The target is 4a-hydroxytetrahydrobiopterin dehydratase from an unclassified Rhodobacter.

Target sequence: MSDQSFSSTICEACTIGAPSATPDELERFLALHSDWKLQAADDYRFLTRAYRFKNYAQALVFTNQVSAIAEAENHHPEITLAYGKATVQWWSHKIKNIHLSDLVFAARTDDIYQTLTIPKV

Starting minibinder sequence: NDDEEEEESSKFLLDILKKRKKQVKRLYKKSDSKSEKEALKYQYKQIKKFIKYFEKRLKKYKKKKKKKKKKKKKQ

This is the structural model for those sequences.
């Protein structure tokens, strides 16, 4: 059935010139980012990582900072917040798979964690 | 060995981002659709922001490496 009512212009353009990450790209990414895992649901794939913190407050700061870059860049993860833990999932809903932007945002999520947890002299 | 992984990650992501930037530009030039061109222009701008991020990250690693080399020579 025709889907021209609301999403056709963005969805078609989003897939043109923006394919899923290739198997080689995913394999290389996971080798370089060993704390990230590739998982599958019924009809999509996603990248996931769980992050550990001293307490809930630290996990909340992390969650808010990841959410801030997501909103600024209009690319949003799924985040689960618990005491001393935040789990982040990146995937692209329009392709139900891993896009280059998901690799980028996974790496940027790691950078936020490092900034918050690595002491500065 | 986080610094070595970070450097290699930046180089890897820059490589695929730069290839993708060229691909998007070629598709923009070939497209006859206004909506396709608008989406490709948006993708191009997004890729440029990603490239800038990882170029900055790579520059930071190189500066860090230079400082370590200086300390080692003083011994």
């Amino acid at each position: 059935m025709s889907d021209q009512s609301f999403s056709s212009t963005i969805c078609e353009a989003c897939t043109i010139g923006a394919p899923s990450a290739t198997p080689d790209e995913l394999e290389r990414f996971l080798a370089l980012h060993s704390d990230w895992k590739l998982q599958a649901a019924d009809d999509y794939r996603f990248l996931t990582r769980a992050y550990r913190f001293k307490n809930y407050a630290q996990a909340l700061v992390f969650t808010n900072q990841v959410s801030a870059i997501a909103e600024a860049e209009n690319h949003h993860p799924e985040i689960t917040l618990a005491y001393g833990k935040a789990t982040v999932q990146w995937w692209s809903h329009k392709i139900k798979n891993i896009h280059l932007s998901d690799l980028v945002f996974a790496a940027r999520t790691d950078d936020i964690y490092q900034t918050l947890t690595i002491p500065k002299v | 060995n986080d610094d070595e992984e970070e450097e290699e990650s930046s180089k890897f992501l820059l490589d695929i981002l730069k290839k993708r930037k060229k691909q998007v530009k070629r598709l923009y030039k070939k497209s006859d659709s206004k909506s396709e061109k608008e989406a490709l222009k948006y993708q191009y701008k997004q890729i440029k922001k990603f490239i800038k991020y990882f170029e900055k990250r790579l520059k930071k690693y190189k500066k860090k490496k230079k400082k370590k080399k200086k300390k080692k020579k003083k011994q």

All structures described here, and all gains, losses and unchanged outcomes, are computational estimates rather than measurements.

The first variant, F12H/I16N, ranks far worse than the starting design, which remains the parent sequence. In the binder's first helix, F12 lies against target E25, R28, F29 and L32, while binder I16 meets target E25 and L100. With polar side chains at both positions, the binder cannot be placed reliably on the target. This patch probably needs nonpolar cover, although the two substitutions cannot be judged separately.

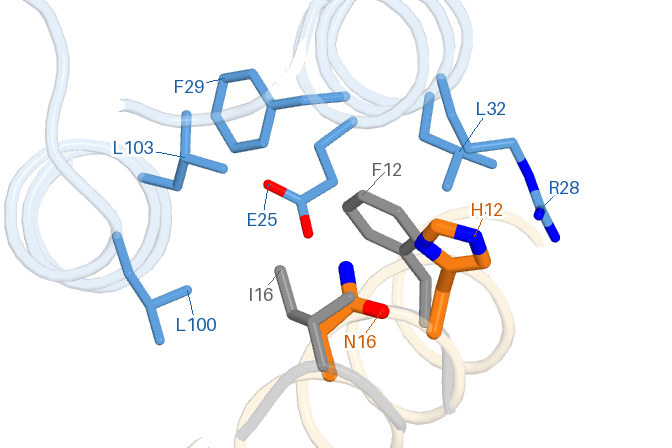
F12H/I16N overlaid on the parent pose, with old side chains gray, new ones orange and target residues, including F29, L32 and L100, blue. Throughout, dashed lines are the polar contacts of just the one model drawn; the discussion ignores those that don't recur across predictions.

L40E/F54Y, in the second helix, ranks worse. Binder L40 rests on target I16, whereas glutamate finds no lasting partner. Tyrosine at binder position 54 keeps the contact with target V104 but loses A107, perhaps because its hydroxyl suits this nonpolar spot poorly. The binder also shifts, and new salt bridges to target E25 and E73 do not compensate.

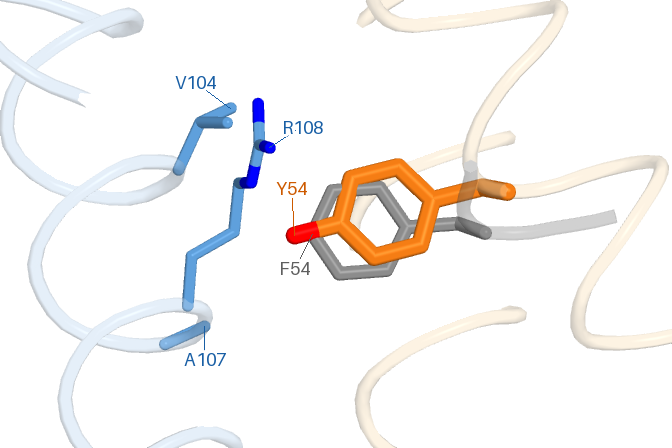
F54Y beside target V104, A107 and R108.

With L13V/Q43M, the design ranks far worse. Binder L13 grazes target L103 and A107, while the shorter valine only brushes V104. Methionine at binder position 43 meets target A13 and A18 but cannot supply glutamine's hydrogen bond to the backbone of target I16. Either that loss or valine's lower helix propensity could contribute.

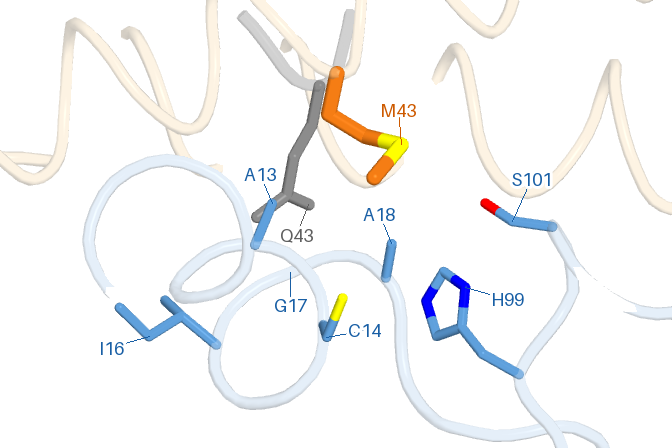
Q43M near target A13, I16 and A18.

The variant R20L/A39V/Y42T ranks worse. Binder R20 hydrogen-bonds to the backbone of target G17 and lies along P19 and L100; leucine contacts target L100 and S101 but has no side-chain donor. In the second helix, V39 meets target S7, and T42 gives up tyrosine's faint contact with target E73 and N74. The whole pose moves, making the cost hard to assign.

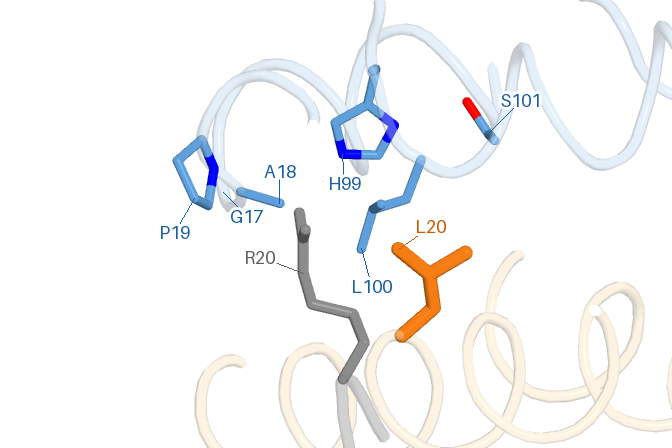
R20L with target G17, P19, L100 and S101.

I16E/E36F ranks far worse than the parent sequence. Binder I16 normally touches target E25 and L100, and binder E36 touches the target's own I16, but the variant has no dependable binding geometry. Glutamate at binder position 16 would put a negative charge beside both an acid and a leucine, a plausible penalty that cannot be separated from the effect of E36F.

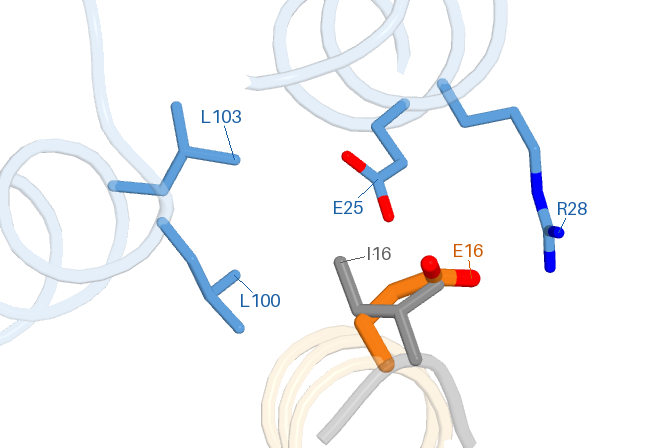
Binder I16E next to target E25, R28, L100 and L103.

Combining E36D/Y53R/F54I also gives a variant that ranks far worse. In the parent sequence, Y53 lies along target R108 and hydrogen-bonds to D111, while binder F54 covers target V104 and A107. The variant's placement is too uncertain to show new contacts. Removing both rings and bringing an arginine near target R108 may be responsible, though shortening binder E36 could also matter.

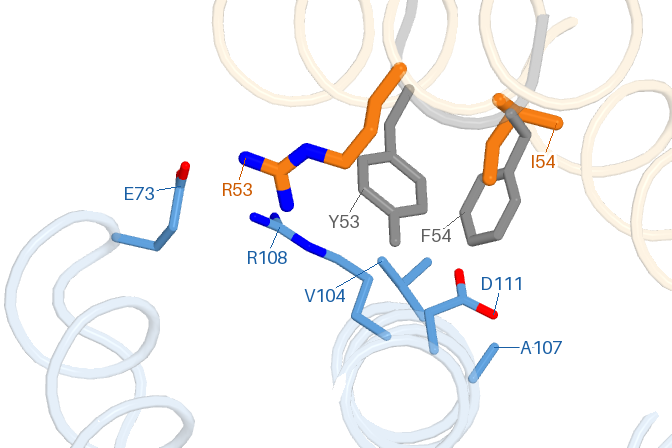
Y53R/F54I overlaid on the parent pose, near target V104, A107, R108 and D111.

L17K/L40I ranks far worse, and no convincing complex is predicted. Binder L17 sits against target L100 and V104, where lysine would bring a charge onto a hydrocarbon surface. That seems more disruptive than exchanging leucine for isoleucine beside target I16, but neither substitution is tested alone.

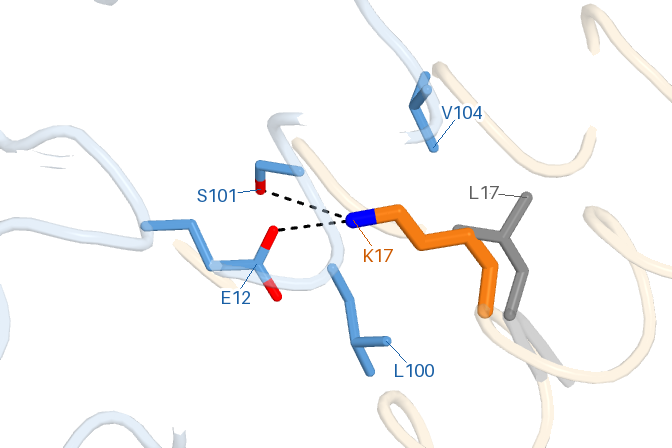
L17K facing target L100, S101 and V104.

F12L/I16L ranks better and becomes the parent sequence. Binder L12 retains target R28, F29 and L32 while releasing E25, and binder L16 keeps isoleucine's partners, target E25 and L100. Nearby, binder L13 settles against target L103 and binder D15 forms a salt bridge with target R28, although binder K19 also approaches that like-charged arginine. Leucine preserves the nonpolar face and favors helices, so the pair may seat the first helix more comfortably.

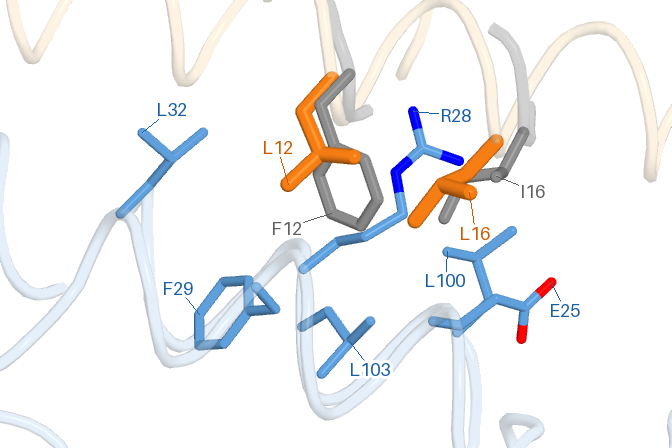
F12L/I16L against target E25, R28, F29, L32 and L100.

On this new background, Q43Y/F54W ranks far worse. Binder Q43 hydrogen-bonds to the backbone of target C14 and I16; tyrosine instead contacts target A18 and hydrogen-bonds to H99. Tryptophan at binder position 54 keeps target A107 but loses V104. The larger rings may simply fit less well than the side chains they replace.

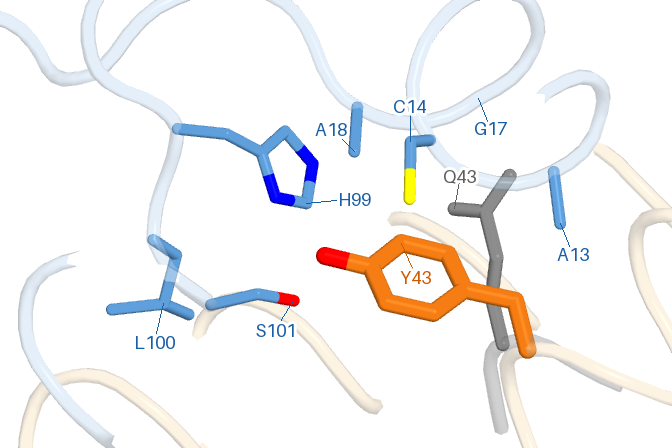
Q43Y among target C14, A18 and H99.

The L17F/A39Q variant ranks far worse. Phenylalanine meets the same target residues as leucine, L100 and V104, and binder position 39 stays marginal, now skimming target C11. Elsewhere, binder F50 loses target F105 while binder L27 gains target I16. These modest differences do not readily explain so large a drop.

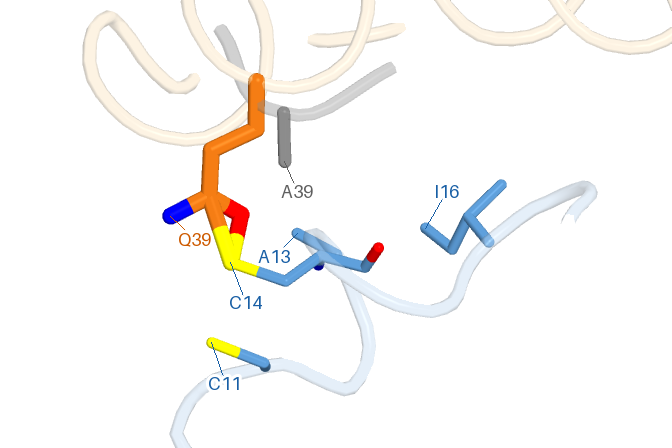
A39Q near target C11, A13, C14 and I16.

Introducing L17W/F50K/Y53D makes the design rank far worse, with no trustworthy pose. In the parent sequence, F50 covers target S101, V104 and F105, and binder Y53 bonds to target D111. Lysine would put a charge on the largely nonpolar patch, aspartate would sit near another acid, and tryptophan might crowd target L100 and V104. Any of these could be costly.

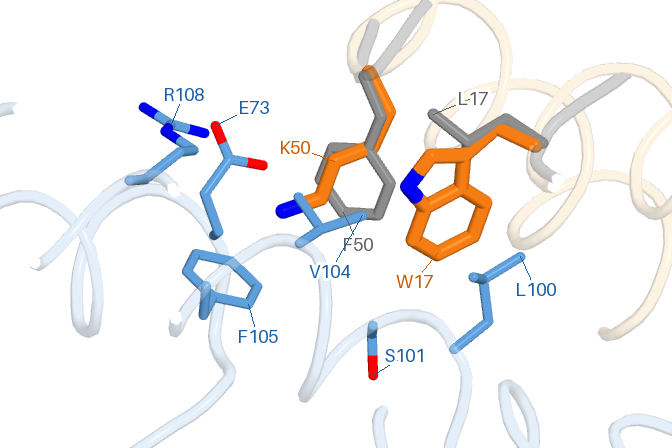
F50K and L17W overlaid on the parent pose, with target L100, S101, V104 and F105.

L12N/L17I/E36I likewise ranks far worse, and the binder's position is left unresolved. Asparagine removes the nonpolar side chain that faces target F29 and L32, echoing the earlier variant containing F12H. Isoleucine changes the shape presented to target L100 and V104, and E36I alters a residue that originally met target I16, so the cause remains ambiguous.

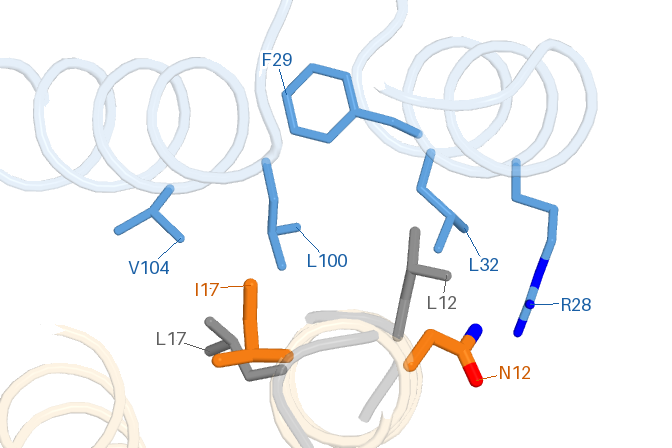
L12N/L17I overlaid on the parent pose, beside target F29, L32, L100 and V104.

The variant D3Y/Y42K/F50W ranks better, and all three substitutions pass into the parent sequence. Binder W50 retains phenylalanine's contacts with target S101, V104 and F105 and adds a hydrogen bond to E73, for which its indole NH is a natural donor. Binder Y3 only skims target Q114 and I118, and binder K42 has no stable partner. Binder E6 and Y61 gain hydrogen bonds to target Q114, while salt bridges to target E25 and E73 disappear. Tryptophan offers the most direct explanation, but its contribution is not isolated.

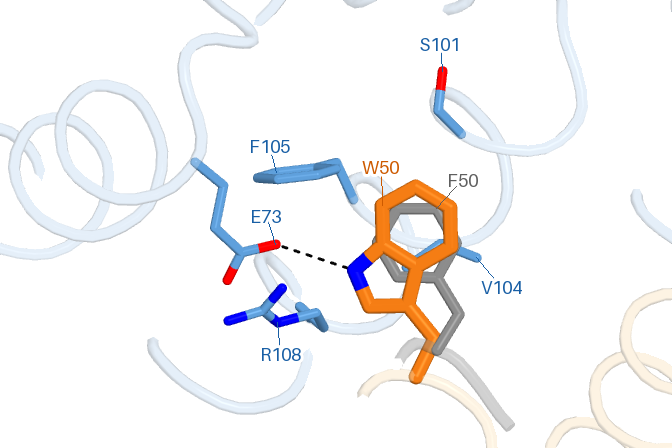
F50W with target E73, S101, V104 and F105.

R57M/K71Q ranks about the same and is not carried forward. Methionine at binder position 57 still lies against target D111 but lacks arginine's salt bridge, and binder position 71 remains off the interface. Binder L13 gains contacts with target F29, V104 and A107. The salt bridge may be dispensable, or this extra packing may offset its loss.

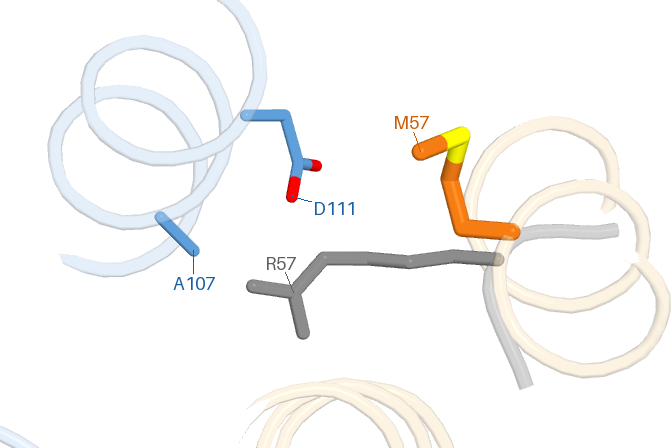
R57M beside target A107 and D111.

E5K/K29N/K30A leaves the ranking essentially unchanged, so the parent sequence stands. Binder E5 rests on target L32, whereas lysine only grazes L32 and S34. Binder positions 29 and 30 make no persistent target contact before or after. Tolerance of a charge reversal suggests that position 5 is peripheral.

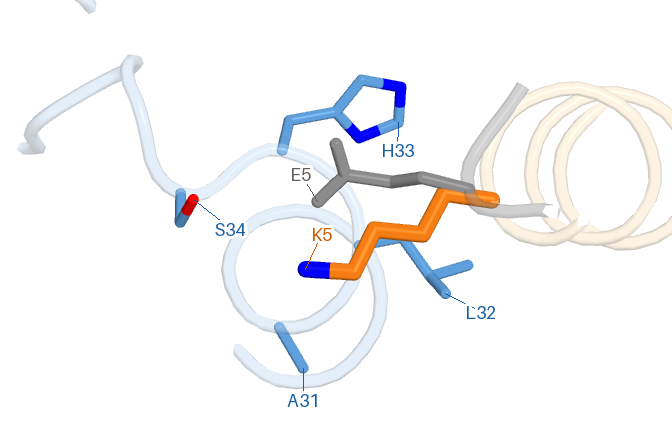
E5K near target L32 and S34.

With E5D/L12F/W50F, the design ranks worse. Phenylalanine at binder position 50 still covers target S101, V104 and F105 but cannot hydrogen-bond to E73. Binder F12 regains target E25, the bridge from binder D15 to target R28 is lost, and the shorter D5 scarcely reaches target L32. The result is consistent with a useful indole hydrogen bond, without proving it.

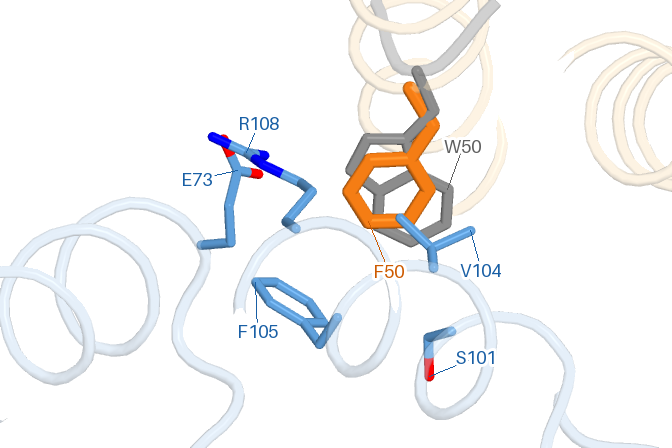
W50F with target E73, S101, V104 and F105.

E5K/E7I/L12F ranks roughly level with the parent sequence, which is retained. Binder K5 touches the target only lightly, and I7 finds no regular partner. Binder F12 again adds target E25 while the D15 bridge to target R28 disappears, this time without an evident penalty. Position 12 thus appears to accept either leucine or phenylalanine. This indirectly points to W50F in the preceding loss and to I16L in the earlier gain.

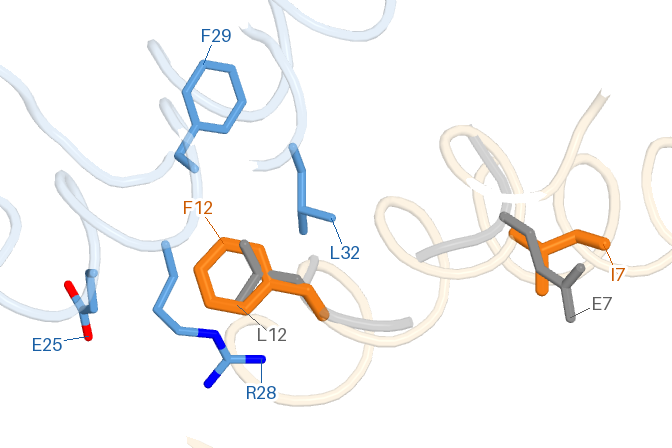
L12F and E7I, shown with target E25, R28, F29 and L32.

E8L/L13V/W50L ranks far worse. Leucine at binder position 8 keeps glutamate's contact with target L32, but V13 loses target L103 and only brushes V104. Binder L50 reaches target V104 alone, giving up S101, F105 and the hydrogen bond to E73. Smaller side chains at positions 13 and 50 probably leave the center of the interface underfilled.

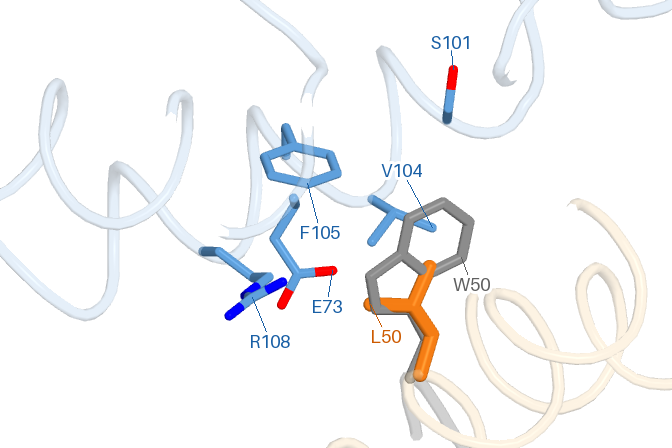
W50L facing target E73, S101, V104 and F105.

The best design overall carries D3Y/F12L/I16L/Y42K/F50W. It ranks better than the starting design, and its interface is predicted with confidence.

Final sequence: NDYEEEEESSKLLLDLLKKRKKQVKRLYKKSDSKSEKEALKKQYKQIKKWIKYFEKRLKKYKKKKKKKKKKKKKQ

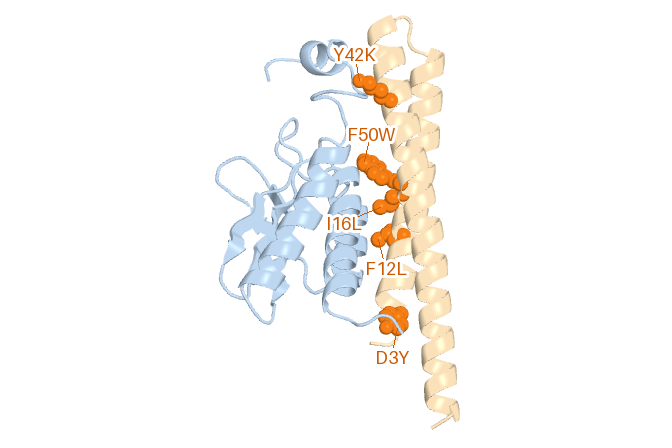
The whole final complex, with the target pale blue, the binder pale orange and side chains that differ from the start as orange spheres.

For this target, the predictions favor a nonpolar face spread over two helices and bordered by polar contacts. On the first helix, leucines at binder positions 12, 13, 16 and 17 cover target F29, L32, L100, L103 and V104, with phenylalanine also tolerated at 12. On the second, the favored residues are aromatic: W50 covers target V104 and F105 while bonding to E73, binder Y53 spans target R108 and D111, and binder F54 fits against target V104 and A107. Around this core, binder D15 pairs with target R28, and binder S9, Q46 and Y61 hydrogen-bond to target H33, E73 and Q114, respectively. Binder positions 5 and 57 appear more forgiving.

The predictions disfavor variants with polar or charged residues at binder positions 12, 16, 17 or 50, smaller side chains at 13 or 50, or replacements for L17, Y53 and F54. Variants replacing binder R20 or Q43, which initially bond to the target backbone, also rank worse. Because every variant combines substitutions, these preferences are inferred from patterns across variants, and their effects on affinity remain predictions.